Interviewer: A protein surface that mixes greasy and charged side chains poses a chemical problem: a binder has to cover the former without stranding the latter away from water. What are we working with?

Designer: The target is an EF-hand calcium-binding domain-containing protein from Rozella allomycis, possibly just one domain of it, and the binder is a 68-residue minibinder. All the structures and binding effects here are predicted, not measured.

Interviewer: The target sequence is: MAELIPPFLTPKNQLSPLFEKIFTSIFKKYDLDQDGCLNKSELDAFALATNGEQFEEESLKKILELVEKNEQGFLTLKGFLQMYACQALADKDETWNDLKTHGFSYDYILEKMKRKEPIVPKHQIGRKNKSKKNHK

The starting binder is: SEAARRRYAELRERWAQGWVSYLMSRSPLSPEGRQILIEYLADLLRGKHGVPASQAEVEAVVDAAMDQ

A model of the two together, with the target as the first chain:
């Protein structure tokens, strides 16, 4: 049981290699202009898909002071991974819910690992994301 | 309820521990960075998680985590 899927975090509280790759693929889905960073519009799209609502503007300003951002103030991949490392430490269930919303359920990841297949988002019909997040 | 207050206190502590542990593993946390973290965590806890969190309550858990 403990050896099924690796934990989210290394002992140094950084994302493990498996989840670094998974969250990188989620980041790339929203990096529409492929500049390696997420601007405000792309971050809002991520927040809407994941949480059902945009980030509050003041909270976003503060997080962007704490994590890596580029010269234009846009969130880098490394900053995005930092955010999820902190979330995974604080709330593993919420982290699994976010992964599931983006096509990375526990059972799906386990299947891909056992078959040594690339771990890419499970193709999903978009209806499920809206119903799960919008009940708030 | 008392159970809810304990859960709220735990969430404040865990989020503070997570962020402090990560940030300080990279570099010392400046007074400015500390203040930004306190404000961010208070907003995050209140807004996203629905956890009552004054800046004073968050400051206490951040400072406790920094003493680790």
């Amino acid at each position: 049981m403990a050896e099924l899927i690796p934990p989210f975090l290394t002992p140094k509280n950084q994302l493990s290699p498996l989840f670094e790759k998974i969250f990188t693929s989620i980041f790339k889905k929203y990096d529409l202009d492929q500049d390696g960073c997420l601007n405000k519009s792309e971050l809002d799209a991520f927040a809407l898909a994941t949480n059902g609502e945009q980030f509050e503007e003041e909270s976003l300003k503060k997080i962007l002071e704490l994590v890596e951002k580029n010269e234009q103030g846009f969130l880098t991949l490394k900053g995005f991974l930092q955010m999820y490392a902190c979330q995974a430490l604080a709330d593993k269930d919420e982290t699994w819910n976010d992964l599931k919303t983006h096509g990375f359920s526990y059972d799906y990841i386990l299947e891909k690992m056992k078959r040594k297949e690339p771990i890419v988002p499970k193709h999903q019909i978009g209806r499920k994301n809206k119903s799960k997040k919008n009940h708030k | 309820s008392e159970a809810a207050r304990r859960r709220y206190a735990e969430l404040r502590e865990r989020w503070a521990q997570g962020w402090v542990s990560y940030l300080m593993s990279r570099s010392p946390l400046s007074p400015e960075g500390r203040q930004i973290l306190i404000e961010y965590l208070a907003d995050l806890l209140r807004g996203k998680h629905g956890v009552p969190a004054s800046q004073a309550e968050v400051e206490a858990v951040v400072d406790a985590a920094m003493d680790q």

Does the variant with binder changes L23W and I36F lose affinity for the target?

Designer: Yes, it is predicted to lose affinity. The changes put larger aromatic rings on helices 1 and 2. Neither the start nor this mutant settles into a reliable pose, so contacts can't explain the difference. We keep the start.

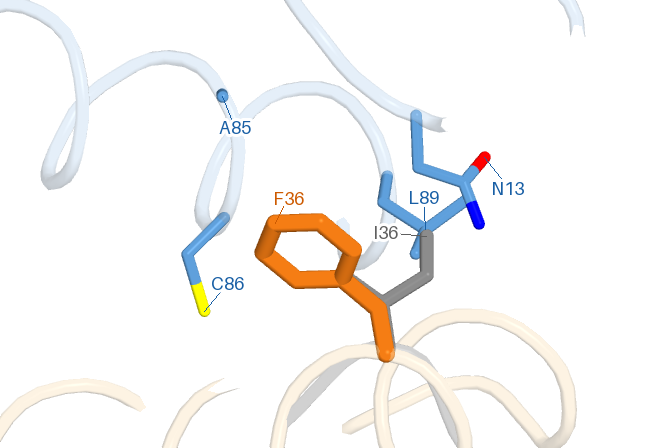
I36F near target N13, A85, C86 and L89, with the old binder overlaid on the new pose, the old side chain gray, the new one orange and target residues blue. Only one of the repeated predictions is pictured each time, with dashes for its possible hydrogen bonds; the discussion ignores those that don't recur across predictions.

Interviewer: Do G33I and I36T together reduce the binder's affinity?

Designer: No, predicted affinity rises sharply, and a credible pose appears. On helix 2, T36 rests against target K62, E65 and L66 and hydrogen-bonds to E65, while I33 only grazes E65 and L66. Threonine offers both a methyl group and a hydroxyl, which plausibly suits this partly greasy, partly charged patch. Neither change can claim the credit alone, and both go into the current lead.

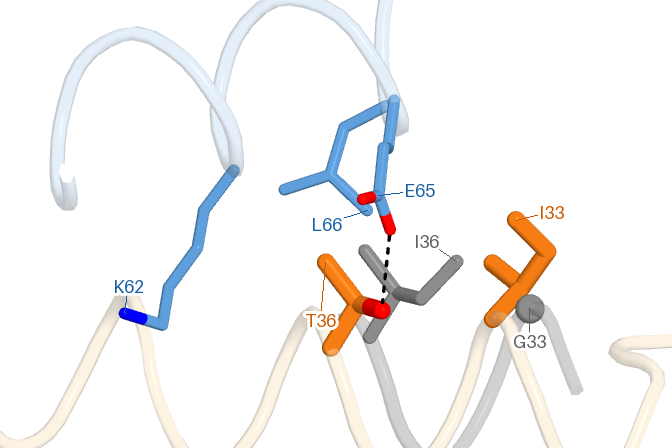
I36T and G33I with target K62, E65 and L66.

Interviewer: Before I put L37A on the order sheet, does it hurt binding?

Designer: Yes, modelled binding suffers badly. In the current lead, L37 on helix 2 lies against target L66. With alanine there is no dependable pose, probably because a methyl group is too short to maintain that hydrophobic contact.

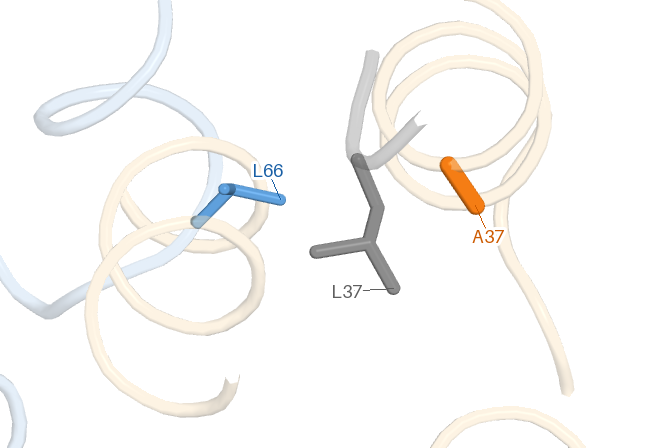
L37A overlaid on the earlier pose, beside target L66.

Interviewer: Suppose someone swapped in T36H. Would that be an upgrade?

Designer: No, a large predicted downgrade. The model can no longer place the binder with confidence. Histidine can form hydrogen bonds, but its ring may not fit where threonine nestles among target K62, E65 and L66.

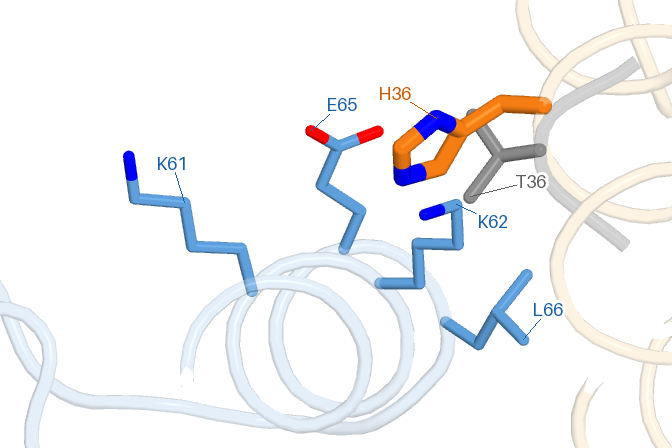
T36H overlaid on the earlier pose, with target K61, K62, E65 and L66.

Interviewer: Does the mutant with L37K and E39I lose affinity?

Designer: Yes, a great deal in the prediction, and its pose becomes uncertain. On helix 2, L37K brings a charge to the contact with target L66, while E39I removes an acid that lies against target K62. Either could be costly.

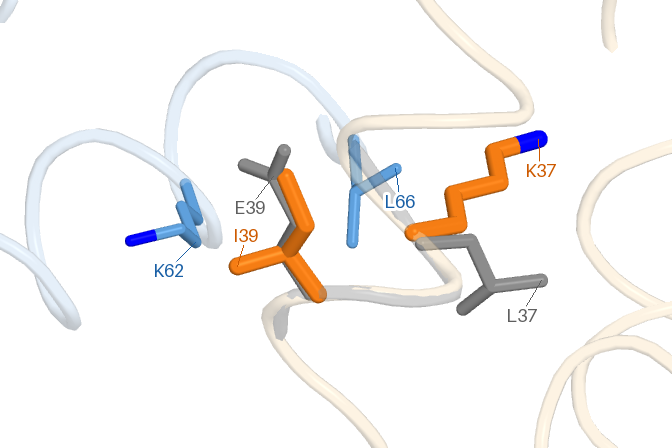
L37K and E39I overlaid on the earlier pose, with target K62 and L66.

Interviewer: Do W19E and T36N reduce affinity?

Designer: Yes, computed affinity falls steeply, with no trustworthy pose. W19 on helix 1 covers target L66, V67 and C86, a nonpolar surface that should suit glutamate poorly. T36N also alters the hydrogen-bonding partner of target E65, so the blame can't be divided.

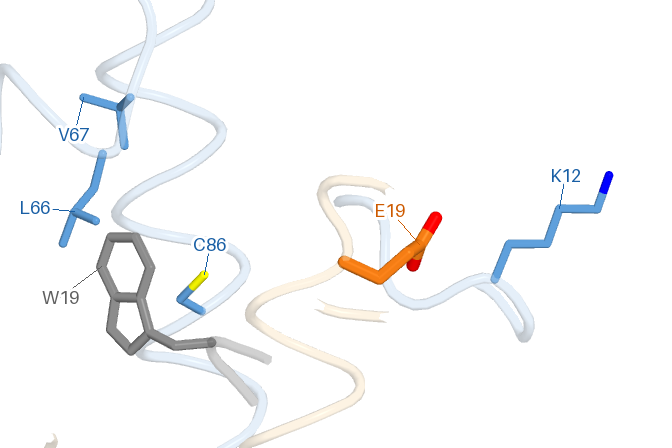
W19E overlaid on the earlier pose, with target K12, L66, V67 and C86.

Interviewer: Before I order L37F, does it hurt binding?

Designer: Yes, severely, according to the model, which finds no convincing pose. Phenylalanine is hydrophobic, like the leucine that meets target L66. Since both a smaller and a larger nonpolar residue fare badly, I infer that shape matters here.

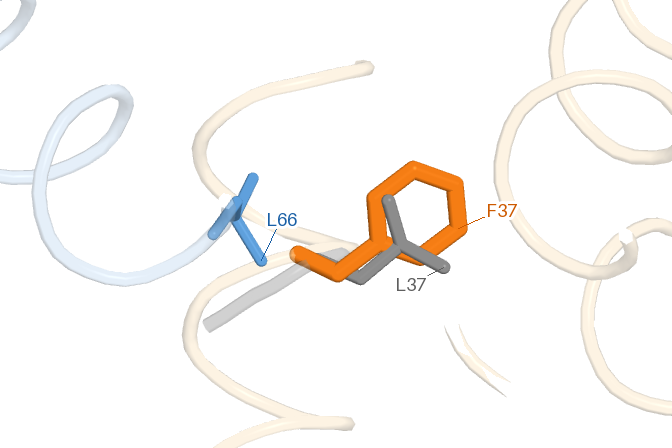
L37F beside target L66.

Interviewer: Would swapping in L37P and E39K be an upgrade?

Designer: No, a major computed downgrade, leaving the pose unresolved. Proline replaces the leucine against target L66 and may disrupt helix 2. Lysine replaces an acid next to target K62, where like charges could repel.

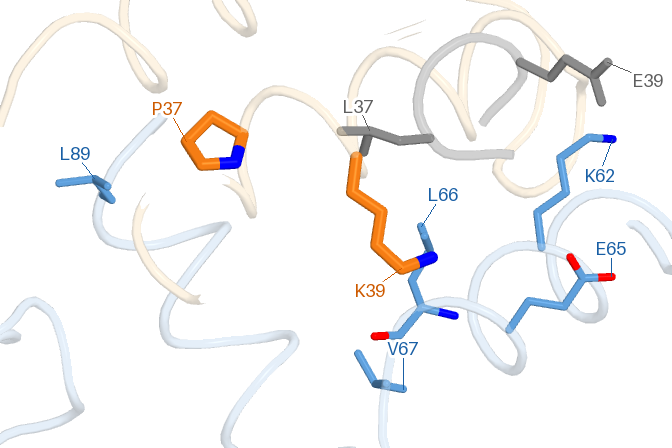
L37P and E39K overlaid on the earlier pose, with target K62, E65, L66 and V67.

Interviewer: Does the mutant with G18A and H49R lose affinity?

Designer: Yes, the predicted loss is large, and no reliable pose remains. In the current lead, G18 on helix 1 just brushes target C86 and L89, and H49 on helix 2 just brushes target D91 and E94. Such light contacts don't explain the loss or say which change causes it.

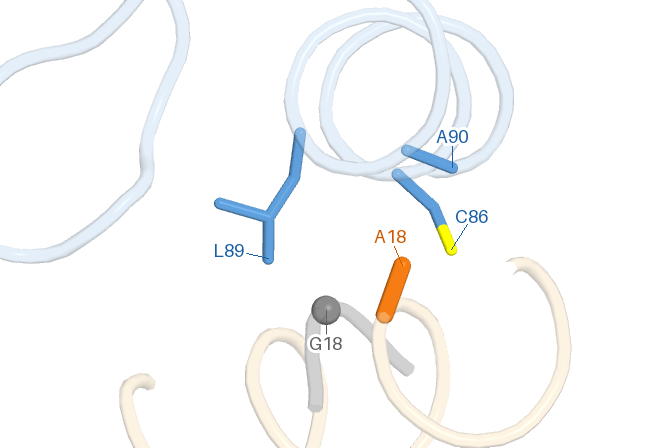
G18A with target C86, L89 and A90.

Interviewer: Do L23V and L37Y reduce affinity?

Designer: Yes, modelled affinity drops a long way, and the binder's placement becomes doubtful. Both leucines meet target L66, one from each helix. Valine shortens one and tyrosine enlarges the other, which may spoil their joint fit around it.

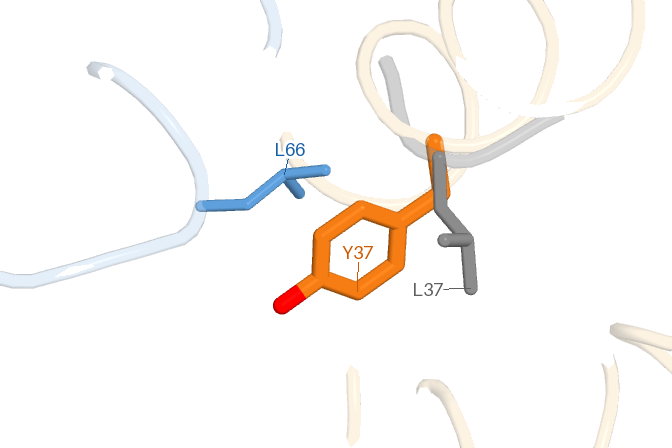
L37Y overlaid on the earlier pose, beside target L66.

Interviewer: Before W15Y and Y22R go on the order sheet, do they hurt binding?

Designer: Yes, binding is expected to suffer greatly, with no clear pose. On helix 1, W15 lies against target Q87 and A90, while Y22 lies against target Q82 and C86 and hydrogen-bonds to Q82. Shrinking one ring and replacing the other with a charged chain could both cost packing.

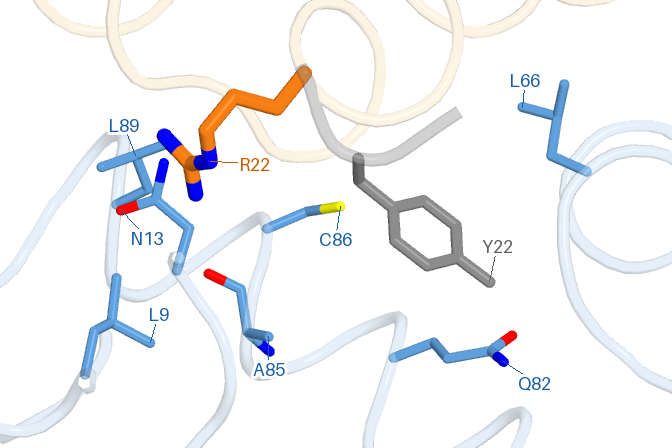
Y22R overlaid on the earlier pose, with target residues including Q82, A85 and C86.

Interviewer: Suppose someone swapped in K48R. An upgrade?

Designer: Yes, a predicted upgrade. K48 on helix 2 forms a salt bridge with target E94. Arginine keeps it, and also leans on target N51 and hydrogen-bonds to it, probably because its broad guanidinium group can serve several partners at once. Binder Y22 loses its hydrogen bond to target Q82, but the balance is favorable, and K48R joins the current lead.

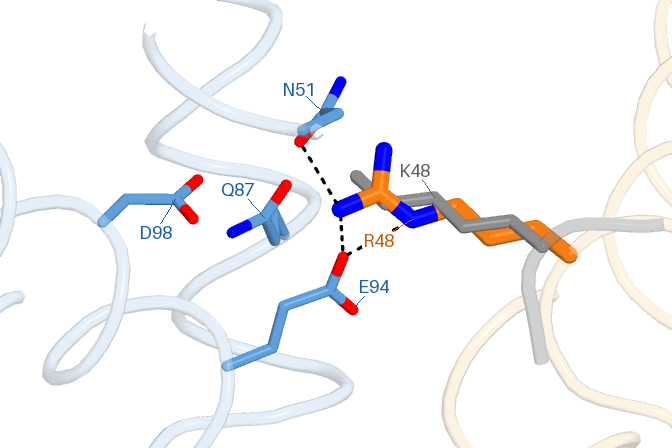
K48R with target N51, Q87, E94 and D98.

Interviewer: Does the mutant with G18A alone lose affinity?

Designer: No, it gains a great deal of predicted affinity. Where glycine only skims target C86 and L89, alanine sits snugly against them. Its methyl group probably fills a small gap and may steady helix 1. Binder W19 also gains contact with target M83, and H49 firms up against target E94, though Y22 loses target A85.

The earlier loss with G18A and H49R now casts suspicion on H49R, although that mutant also lacks R48. G18A is carried into the current lead.

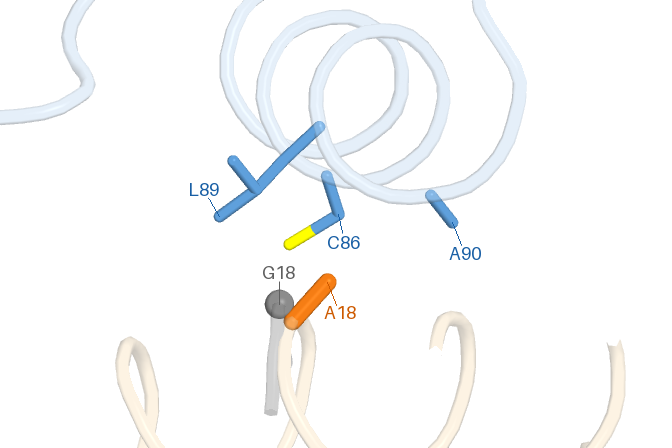
G18A with target C86, L89 and A90.

Interviewer: Does W15Q reduce affinity?

Designer: Yes, computed affinity decreases sharply, and the pose is no longer credible. In the current lead, W15 spans target Q87, A90 and D91. Glutamine might seem suited to those polar neighbors, but the broad indole surface appears to matter more.

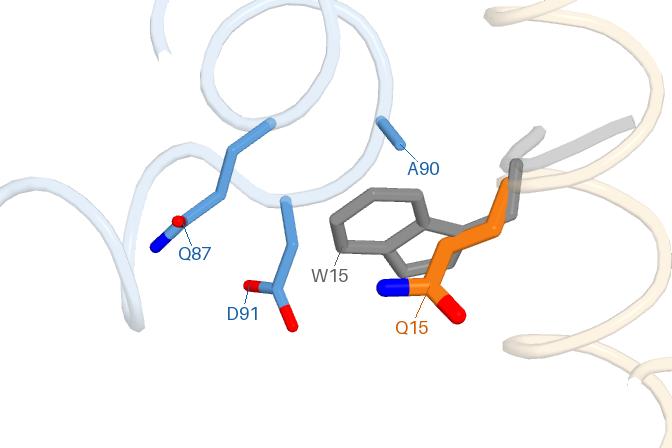
W15Q with target Q87, A90 and D91.

Interviewer: Before I order W19P, does it hurt binding?

Designer: Yes, modelled binding suffers heavily, without a dependable pose. W19 now reaches across target I63, L66, V67, M83 and C86, the hydrophobic heart of the site. Proline can't cover that area and may also kink helix 1.

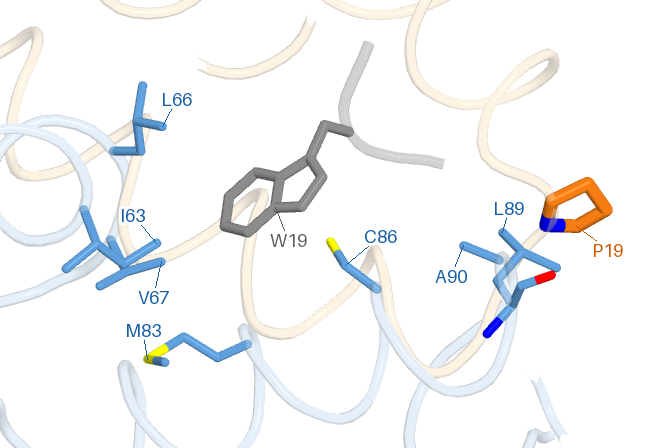
W19P overlaid on the earlier pose, with target residues including I63, L66, V67, M83 and C86.

Interviewer: Would L11K with Y22Q be an upgrade?

Designer: No, a large predicted downgrade, although a pose survives. On helix 1, L11 has only glancing contact with target A90 and D91, whereas K11 forms a salt bridge with D91. Y22 rests on target Q82 and C86, whereas Q22 meets N13, A85 and C86 and hydrogen-bonds to the N13 backbone.

Elsewhere, binder A18 trades target C86 for A90, R14 loses target A90, and W19 loses target M83. The new polar bonds apparently don't repay the disturbed packing.

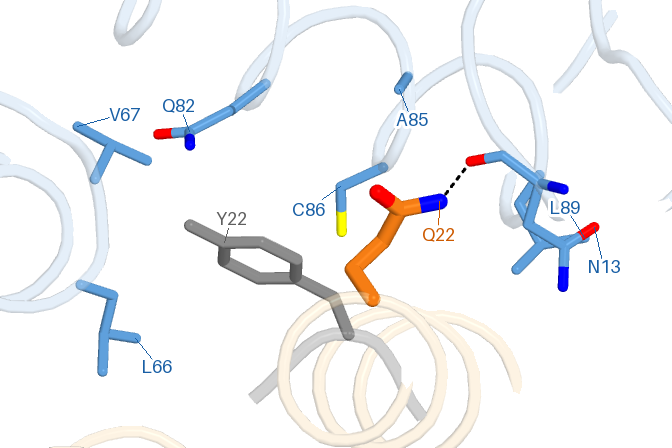
Y22Q with target residues including N13, Q82, A85 and C86.

Interviewer: Does the mutant with Y22S and R48K lose affinity?

Designer: Yes, much of it in the prediction, along with any firm pose. Serine removes the ring against target Q82 and C86. Lysine replaces an arginine that now hydrogen-bonds to target N51 and forms salt bridges with E94 and D98. An earlier lead holds its pose with K48, so I suspect Y22S contributes.

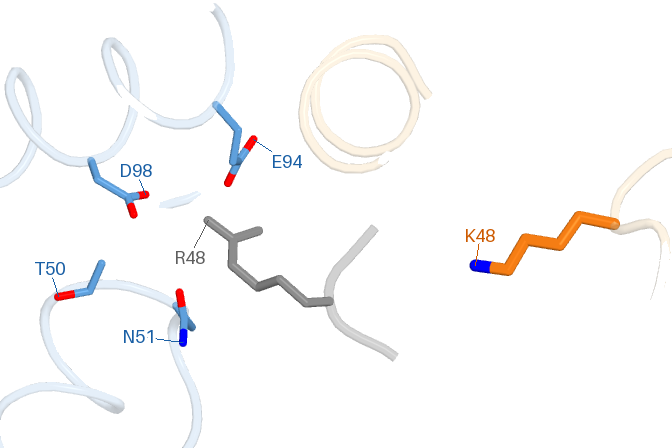
R48K overlaid on the earlier pose, with target T50, N51, E94 and D98.

Interviewer: Does R14W reduce affinity?

Designer: Yes, predicted affinity plunges, and the pose turns unreliable. R14 on helix 1 lies against target A90. A rigid ring may not fit where a flexible chain does, but that contact says little about why the loss is so large.

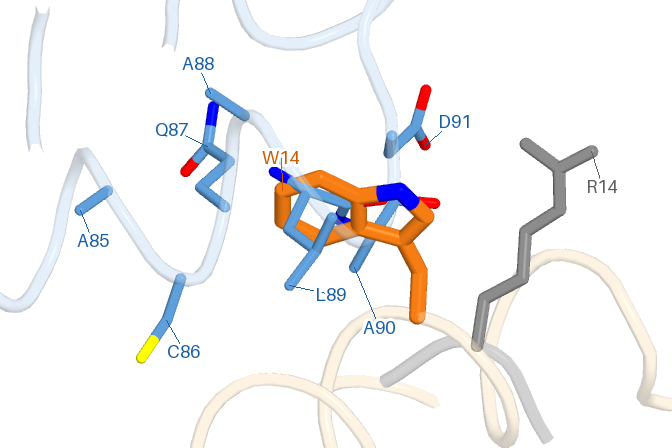
R14W overlaid on the earlier pose, with target residues including Q87, L89, A90 and D91.

Interviewer: Before I put T36N on the order sheet, does it hurt binding?

Designer: Yes, computed binding suffers badly, and no secure pose emerges. Asparagine could in principle hydrogen-bond to target E65, but it lacks threonine's branched shape and methyl group for packing by target K62 and L66. As with histidine, polarity alone seems insufficient.

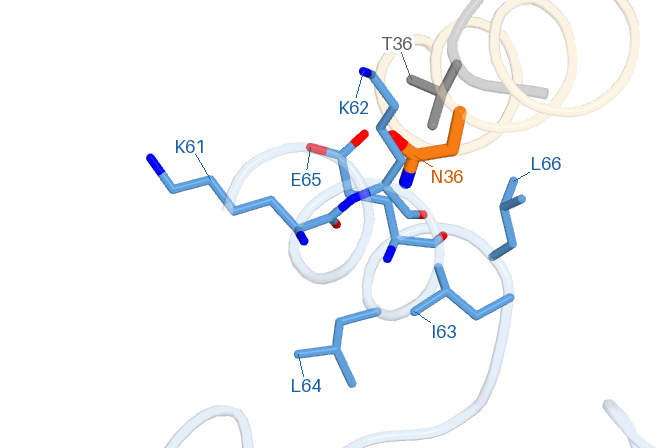
T36N overlaid on the earlier pose, with target residues including K62, E65 and L66.

Interviewer: Which design comes out best overall?

Designer: The one carrying G18A, G33I, I36T and K48R. It is predicted to bind far better than the start, with a confidently modelled interface.

Its sequence is: SEAARRRYAELRERWAQAWVSYLMSRSPLSPEIRQTLIEYLADLLRGRHGVPASQAEVEAVVDAAMDQ

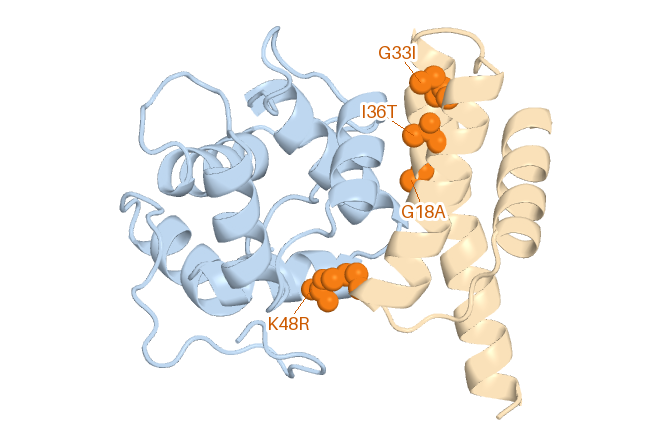
The final complex, with the target pale blue, the binder pale orange and side chains that differ from the start as orange spheres.

Interviewer: So what does this target want from a binder?

Designer: The predictions favor a closely fitted hydrophobic center. Binder W19 covers the patch from target I63, L66 and V67 across to M83 and C86, while L23, L37 and Y40 gather around target L66. Along helix 1, they favor a small alanine at 18 against target C86 and L89, tryptophan at 15, and keeping R14 and Y22.

At the rim, they favor threonine at 36 for target E65, introduced together with I33, and arginine at 48 for target N51, E94 and D98. Binder E39 and D43 sit by target K62, with D43 forming a salt bridge, and H49 rests on target E94. D43 and Y40 are never varied, so their value is inferred from contacts alone.

The predictions argue against resizing L37, putting histidine or asparagine at 36, adding bulk at 14, replacing either tryptophan, placing proline in these helices, or giving up central packing for extra polar bonds.